# Designing a minibinder against a Knr4/Smi1-like protein

The target was a Knr4/Smi1-like domain-containing protein from Prevotellaceae.

Target sequence: MDIQQLFDRYLALSEARRKGYTESLGLPDPEATQKMEFAAGTPLPALLVCIYNKVSGTPRQCKREDFIDFIPGFRLPHLREWSAAYEALKLVHGAEWLPLLHDGERGYYAINRTTDEVAITFLDEFAFIDTVSLNSVNFMQTLVANYERKVYSVDRYGLLDFDERREGEVAREINPDVDYWMEE

Starting binder sequence: MTLTEVIREFFIRLAAASSREEQEAAVEALARDLAESQGIPESKALNAWRNGGVDGVMNLIKRLLRDYRRQR

Predicted structure:
């Protein structure tokens, strides 16, 4: 499956478990790619284009707690918040890392504009950046597998939850060369 | 001490270290602090140092932070 098909499948899996989630992501802004490319000074990776051609993201003040997470703990940042997220990442890690997901605090997933690597970072006093997938296809394949293999689930409050150990197993299977998922 | 306080103290000591002996002393302090405050055996940091030097200890710290941040 290509990156567009993977993103579309992930949204469908999310919607099936949380009716109304896709609508909560808002309509796409036809100028989104242009605005983001202007802010970043570079063409965008295909995954960011796929996302923001279809949705606008989850705003910081989302009132539906059950619609906040794109994956457990992290939202798709709303387009209007994207440039601020990029400036925060750029200050710490340089211009190559574009925001992909945000936890509403200091945690980010980022995508490398040159290599298509996806990484996780926390912008605190120990701001390491750790690759979680060598490319965005592997990243989205991992997310889709997490739903299909029931690593992700919706709890009794309607909130997205996950089986941490099984997440590691699925991620290692799909990303075997990535140190982040290796056990001691 | 919290895990983040232990790691902060280690980075302070490591940044001040100007010799391998001073680096080893920083790692020994890290090992003690992890054992006393986090229940992590002293051998964990000492073996990381012996097997991989500073890079080995940094990899251990990254794994400890990963596990800490994923507990929710």
């Amino acid at each position: 499956m290509d990156i567009q098909q993977l993103f579309d499948r992930y949204l469908a899996l999310s919607e099936a478990r949380r009716k109304g989630y896709t609508e909560s992501l808002g309509l796409p802004d036809p100028e989104a790619t242009q605005k983001m490319e202007f802010a970043a000074g570079t063409p965008l990776p295909a995954l960011l284009v796929c996302i923001y051609n279809k949705v606008s993201g989850t705003p910081r003040q989302c009132k539906r707690e059950d619609f906040i997470d794109f994956i457990p703990g992290f939202r798709l940042p709303h387009l209007r918040e994207w440039s601020a997220a990029y400036e925060a990442l750029k200050l710490v890690h340089g211009a190559e890392w574009l925001p992909l997901l945000h936890d509403g605090e200091r945690g980010y997933y980022a995508i490398n504009r040159t290599t298509d690597e996806v990484a996780i970072t926390f912008l605190d006093e120990f701001a390491f950046i750790d690759t979680v997938s060598l490319n965005s296809v592997n990243f989205m394949q991992t997310l889709v597998a997490n739903y299909e293999r029931k690593v992700y689930s919706v709890d009794r409050y309607g909130l997205l939850d996950f089986d941490e150990r099984r997440e590691g197993e699925v991620a290692r299977e799909i990303n075997p060369d990535v140190d982040y998922w290796m056990e001691e | 001490m919290t895990l983040t306080e232990v790691i902060r103290e280690f980075f302070i000591r490591l940044a001040a270290a100007s010799s391998r002996e001073e680096q080893e002393a920083a790692v020994e302090a890290l090992a003690r602090d992890l054992a006393e405050s986090q229940g992590i055996p002293e051998s964990k940091a000492l073996n990381a140092w012996r097997n991989g030097g500073v890079d080995g200890v940094m990899n251990l710290i990254k794994r400890l932070l990963r596990d800490y941040r994923r507990q929710r």

Every structure and outcome described here was predicted by computation, and none was measured.

## Candidate 1: K62Q+L65E

With K62Q+L65E, predicted binding was weaker than for the starting design, which remained the baseline. Both original residues lay on binder helix 4, K62 against target F128 and L65 against target F126 and F128. The candidate could not be placed reliably on the target. Setting a carboxylate against these aromatic rings was probably costly, although its effect could not be separated from the loss of the lysine.

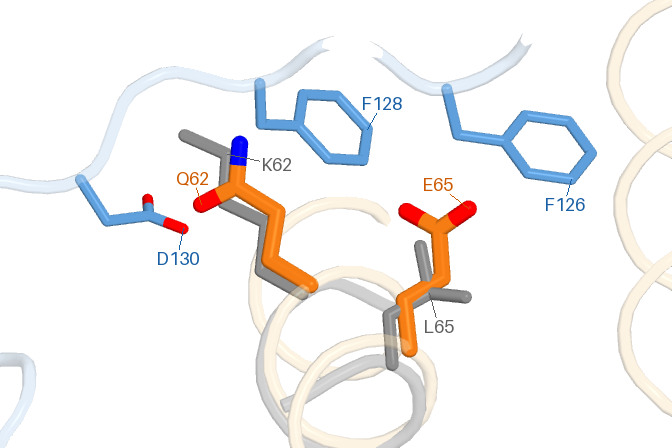
K62Q+L65E laid onto the baseline pose near target F126, F128 and D130, with old side chains in gray, new ones in orange and target residues in blue. In every panel, a dashed line is a polar contact in that particular model; the discussion ignores those that don't recur across predictions.

## Candidate 2: R66V

R66V raised predicted affinity sharply and became the baseline. On helix 4, the arginine had rested against target Y180 and hydrogen-bonded to its backbone. Valine gave up that bond but touched target I120 and F122 as well as Y180, suggesting that a compact hydrophobic group suited this patch better.

The binder also shifted. Its N59 and R63 gained hydrogen bonds to the backbone of target D179 and Y180, respectively, and its K62 reached target D130, while its R70 lost a salt bridge to target E164. Some of the benefit may have come from this reseating.

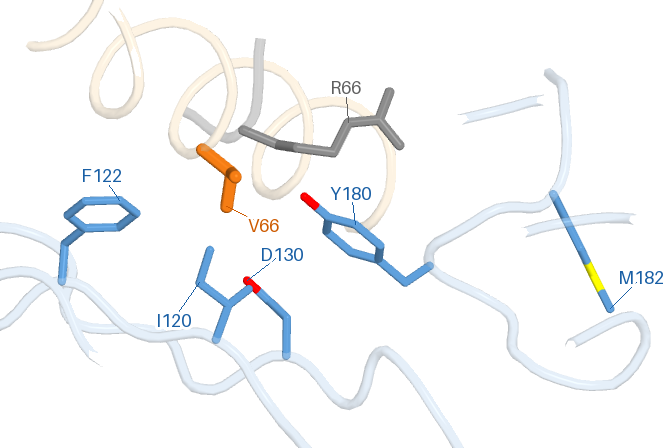
R66V with target I120, F122, D130, Y180 and M182.

## Candidate 3: M58L+L60F

Predicted affinity fell with M58L+L60F, and neither helix 4 substitution was kept. Binder M58 had reached target F128, whereas leucine made no lasting contact. At position 60, phenylalanine lay against target E184 just as leucine had. The shorter reach at 58 was the more obvious explanation, but it was not tested alone.

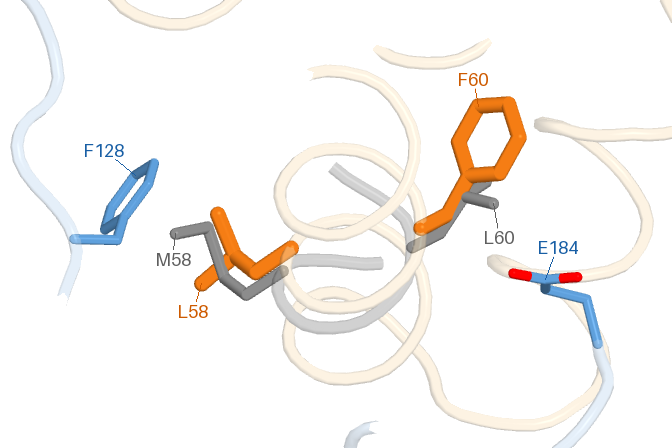
M58L+L60F with target F128 and E184.

## Candidate 4: E9L+N59P

E9L+N59P made predicted binding much weaker and was dropped. Position 9, on helix 1, had no consistent target partner before or after. Proline at 59 lost the asparagine's hydrogen bond to the backbone of target D179 and, lacking an amide hydrogen, may also have distorted helix 4. Farther away, binder T4 lost contact with target F126, and binder R69 lost its bond to the backbone of target E125.

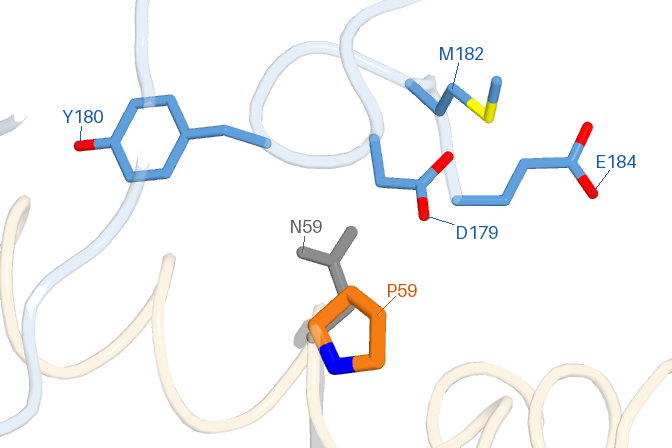
N59P with target D179, Y180, M182 and E184.

## Candidate 5: N59D

N59D alone produced a steep fall in predicted affinity, so the baseline stood. Aspartate is nearly the same shape as asparagine but lacks its hydrogen-bond donor, and the bond to the backbone of target D179 disappeared. Its negative charge may also have been unwelcome beside that acidic residue. Binder K62 and D67 lost their respective contacts with target D130 and E164 as well.

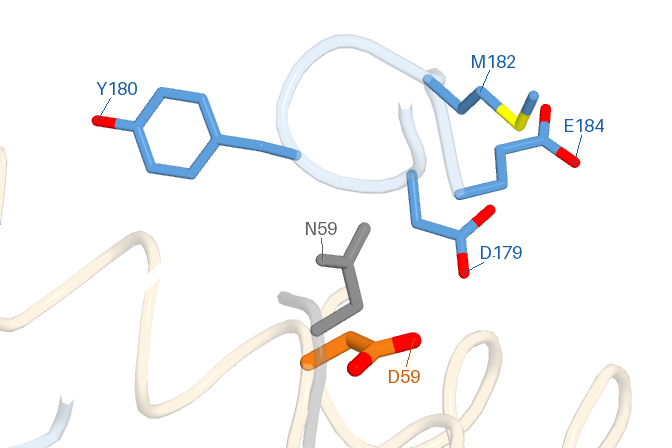
N59D beside target D179, Y180, M182 and E184.

## Candidate 6: A48M+V66L

Predicted binding was far weaker with A48M+V66L, and the pair was discarded. Binder A48, on helix 3, had touched target E184, while V66 sat among target I120, F122 and Y180. Both substitutions added bulk where small residues already met the target. Crowding at either site was plausible, but no dependable binding geometry emerged to confirm it.

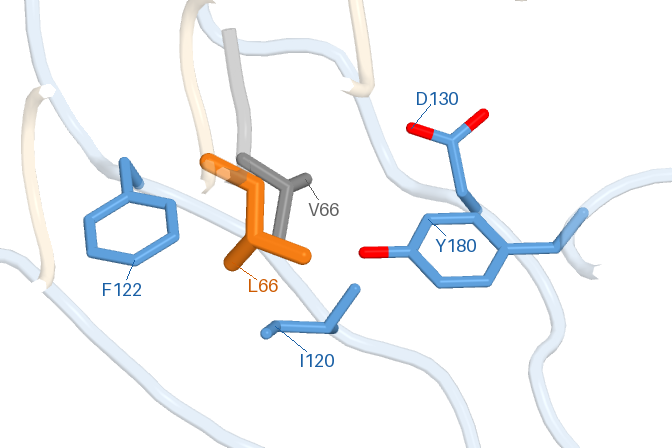
V66L with target I120, F122, D130 and Y180.

## Candidate 7: V66R+Q71G

V66R+Q71G lowered predicted affinity greatly and was not adopted. Arginine recovered its bond to the backbone of target Y180 but lost the valine's contacts with I120 and F122. The binder shifted, separating its F11 from target F128 and undoing the N59 hydrogen bond and the packing of K62 against target D130. Binder Q71 had no regular partner, and glycine only grazed target E164. The reversal at 66 seemed the likelier cause, though glycine could also have loosened the end of helix 4.

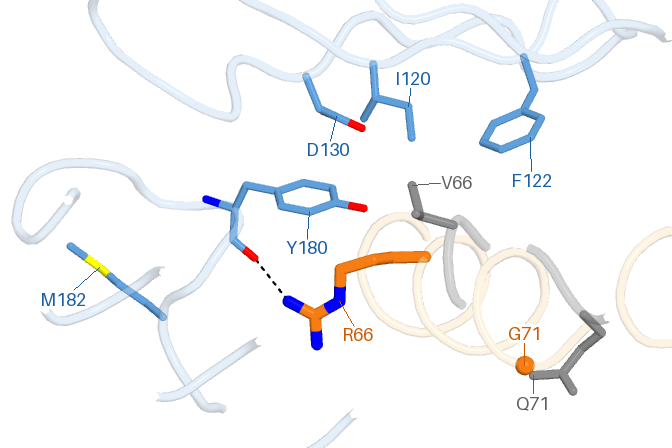
V66R+Q71G with target I120, F122, D130, Y180 and M182.

## Candidate 8: F11Y+R69N

F11Y+R69N gave weaker predicted binding, leaving the baseline unchanged. On helix 1, tyrosine preserved the contacts of F11 with target F126 and F128. On helix 4, asparagine still touched target F122 but lost the arginine's salt bridge to D124 and its hydrogen bonds to the backbone of E125 and F126. Binder R63 also exchanged its backbone partner, target Y180, for M182. The missing polar network at 69 offered the simplest explanation, since asparagine has neither the reach nor the charge of arginine.

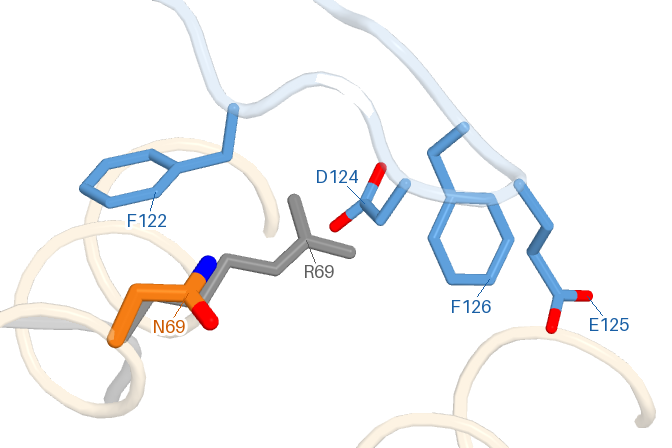
R69N with target F122, D124, E125 and F126.

## Candidate 9: L60Y+Q71N

Predicted affinity rose with L60Y+Q71N, and both substitutions entered the baseline. Tyrosine kept position 60 against target E184, while asparagine gave the previously unengaged position 71 a hydrogen bond to target E164.

Elsewhere on helix 4, R63 gained a salt bridge to target E184 and a bond to the backbone of M182. Binder R70 came against target F122, and binder D67 lost its packing against target E164. The gain may have been spread along the helix, and neither substitution could be credited alone.

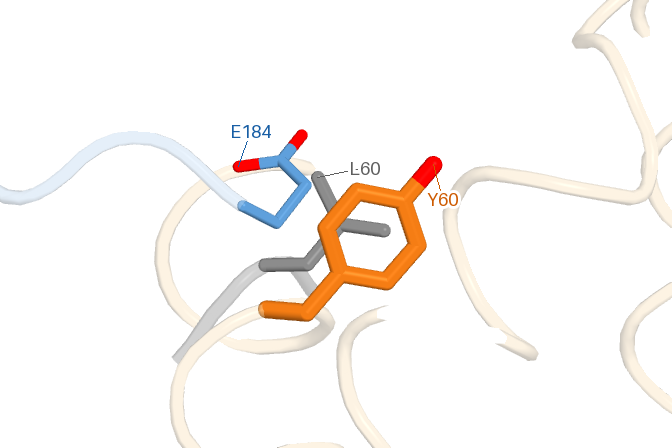
L60Y beside target E184.

## Candidate 10: F11P+R63K

F11P+R63K weakened predicted binding severely and was set aside. Binder F11 had lain against target F126 and F128, and binder R63 had engaged target Y180, M182 and E184. The candidate's placement was too uncertain to assign new contacts. Proline removed an aromatic ring and probably disrupted helix 1, while lysine kept the charge at 63 but lacked arginine's broad hydrogen-bonding group.

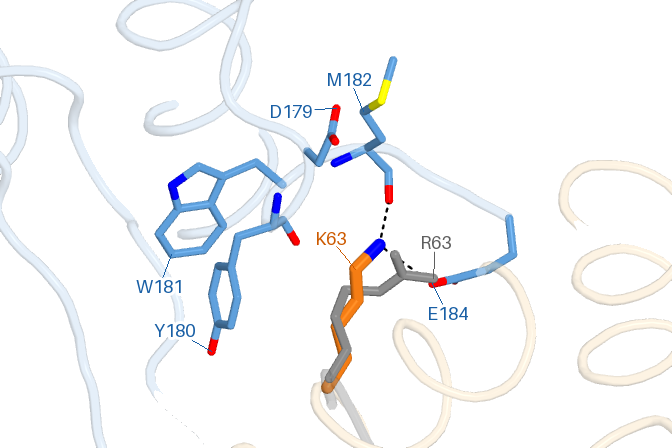
R63K with target D179, Y180, W181, M182 and E184.

## Candidate 11: Y60Q+R69I

With Y60Q+R69I, predicted affinity dropped steeply, and the baseline was retained. The substitutions removed the ring beside target E184 and the arginine that bonded to target D124 and the backbone of E125 and F126. No trustworthy arrangement of the complex was found. An isoleucine side chain cannot make those polar interactions, which might explain much of the loss, though glutamine may have contributed.

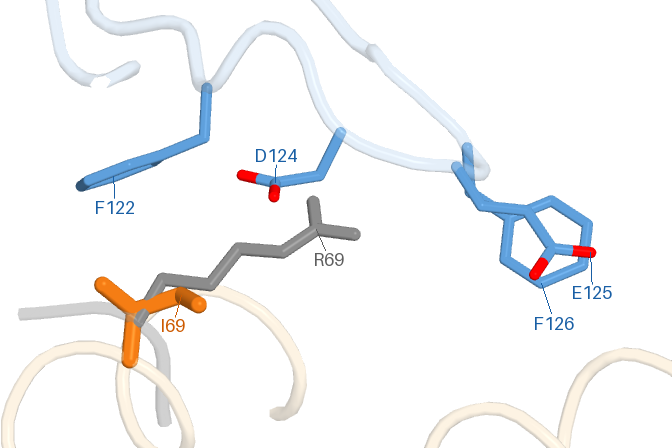
R69I laid onto the baseline pose, with target F122, D124, E125 and F126.

## Candidate 12: V66Y+R70M

V66Y+R70M left predicted binding much weaker and was not carried forward. In the baseline, V66 occupied the hydrophobic patch, and R70 lay along target F122 and F162 while forming a salt bridge with E167. Tyrosine may have been too large for the valine's site, and methionine could not replace the charge. This remained conjecture, because the candidate had no well-defined position on the target.

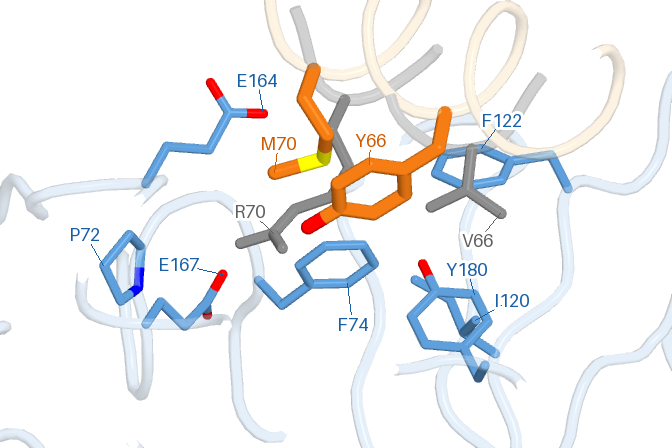
V66Y+R70M with target residues including I120, F122, E164, E167 and Y180.

## Candidate 13: V66R

On its own, V66R caused a large fall in predicted affinity, so valine stayed. Arginine again bonded to the backbone of target Y180 at the expense of contacts with I120 and F122. Binder K62 traded packing against target D130 for a salt bridge with it, binder R8 lost target F126, and binder N59 lost its bond to target D179. This showed that the reversal was damaging without Q71G, and suggested that the new polar bonds could not make up for valine's fit.

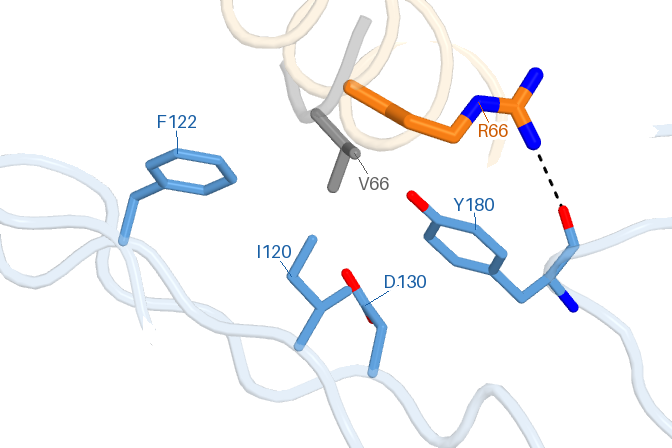
V66R with target I120, F122, D130 and Y180.

## Candidate 14: D67H+N71R

Predicted binding was stronger with D67H+N71R, which became the baseline. On helix 4, D67 had held a negative charge close to target E164. Histidine instead rested against that glutamate and hydrogen-bonded to it. At 71, arginine gave up the asparagine's bond to target E164 and lay against target F162. Relief of charge repulsion was an attractive explanation, although the new contact with the aromatic ring could also have helped.

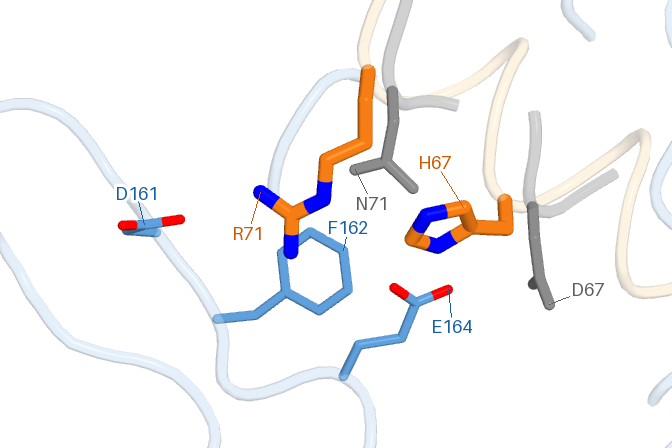
D67H+N71R with target D161, F162 and E164.

## Candidate 15: T4Y

T4Y sent predicted affinity sharply down and was rejected. On helix 1, threonine had touched target E125 and F126. Tyrosine kept these contacts and added packing and a hydrogen bond with target D124, while binder L65 gained target F126. However, binder R8 lost F126, and binder R69 lost both its packing against D124 and its bond to the E125 backbone. The larger ring may have competed with R69 for this target loop, disturbing more than it added.

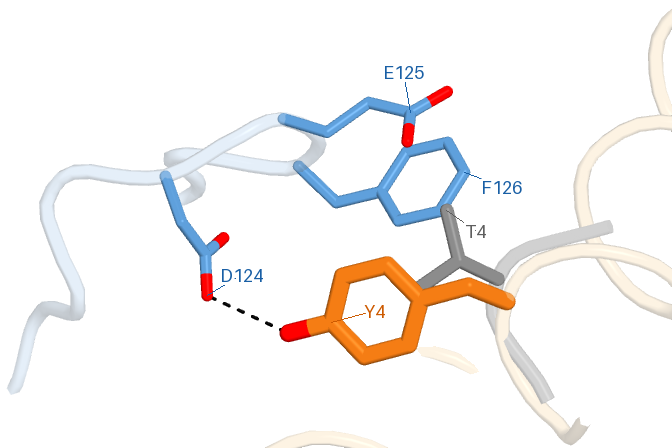
T4Y with target D124, E125 and F126.

## Candidate 16: R63V+R69L

R63V+R69L resulted in far weaker predicted binding, and both arginines were retained. Binder R63 had bonded to the backbone of target Y180 and M182, and binder R69 to target D124 and the backbone of E125 and F126. The complex could no longer be modelled with confidence. Hydrocarbon side chains cannot supply those bonds, so helix 4 probably lost anchorage at both sites.

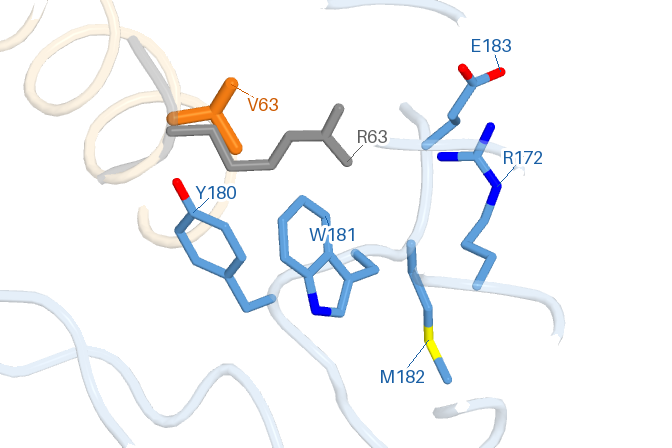
R63V laid onto the baseline pose, with target R172, Y180, W181, M182 and E183.

## Candidate 17: R72Y

Predicted affinity fell with R72Y, and the baseline held. The binder's C-terminal arginine, just beyond helix 4, had formed a salt bridge with target D124 despite lying near the positive charge of target R106. Tyrosine removed both interactions and found no persistent contact of its own. The salt bridge was apparently worth more than the repulsion cost.

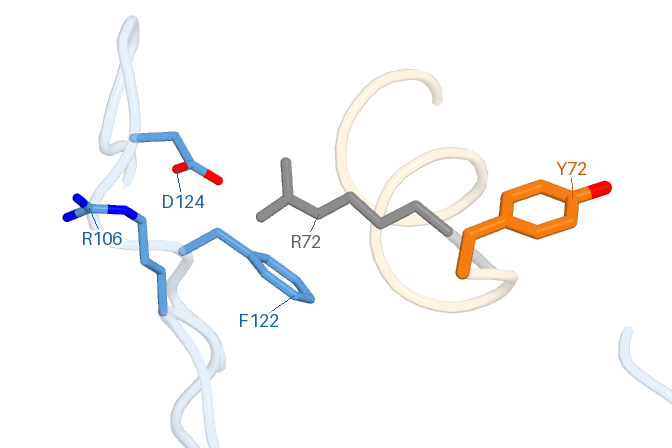
R72Y with target R106, F122 and D124.

## The final design and what the target wants

The best design was candidate 14, carrying L60Y+R66V+D67H+Q71R relative to the start. Its predicted binding was much stronger than that of the starting design, and its interface was modelled with confidence.

Final binder sequence: MTLTEVIREFFIRLAAASSREEQEAAVEALARDLAESQGIPESKALNAWRNGGVDGVMNYIKRLLVHYRRRR

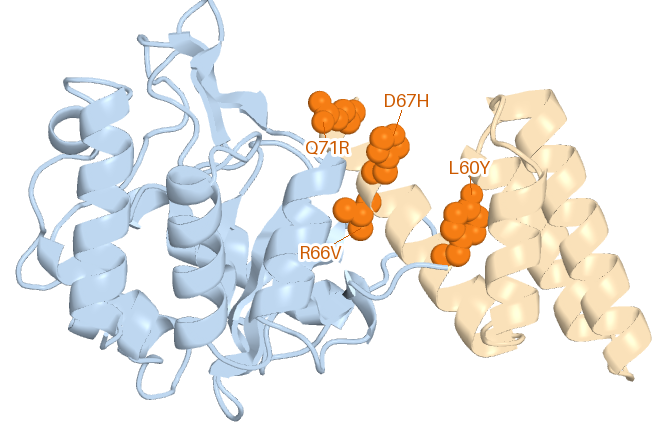
The whole final complex, with the target in pale blue, the binder in pale orange and the side chains that differ from the start as orange spheres.

The predictions favored an interface carried mainly by binder helix 4, with a compact hydrophobic residue at 66 against target I120, F122 and Y180. Valine was much better than arginine in both directions of exchange. Leucine and tyrosine also fared badly, though only in paired substitutions.

Around that center, the predictions favored hydrogen-bond donors facing the target's backbone: binder N59 toward D179, R63 toward Y180 and M182, and R69 toward E125 and F126. The target's acidic side chains were met by binder H67 at E164, R70 at E167, and R69 and R72 at D124. Of these binder positions, only 59 and 72 were tested singly. Binder Y60 against target E184 and R71 against target F162 each arrived in a favorable pair.

The target's F126 and F128 were covered by hydrophobic binder residues I7, F11, M58 and L65, helped by R8 and K62, and at nearby position 4 the small threonine was preferred to tyrosine. Overall, the predictions argued against acidic residues beside the target's carboxylates or aromatic rings, prolines in the binding helices, hydrocarbon replacements for hydrogen-bonding arginines, and extra bulk at binder positions 4 and 66.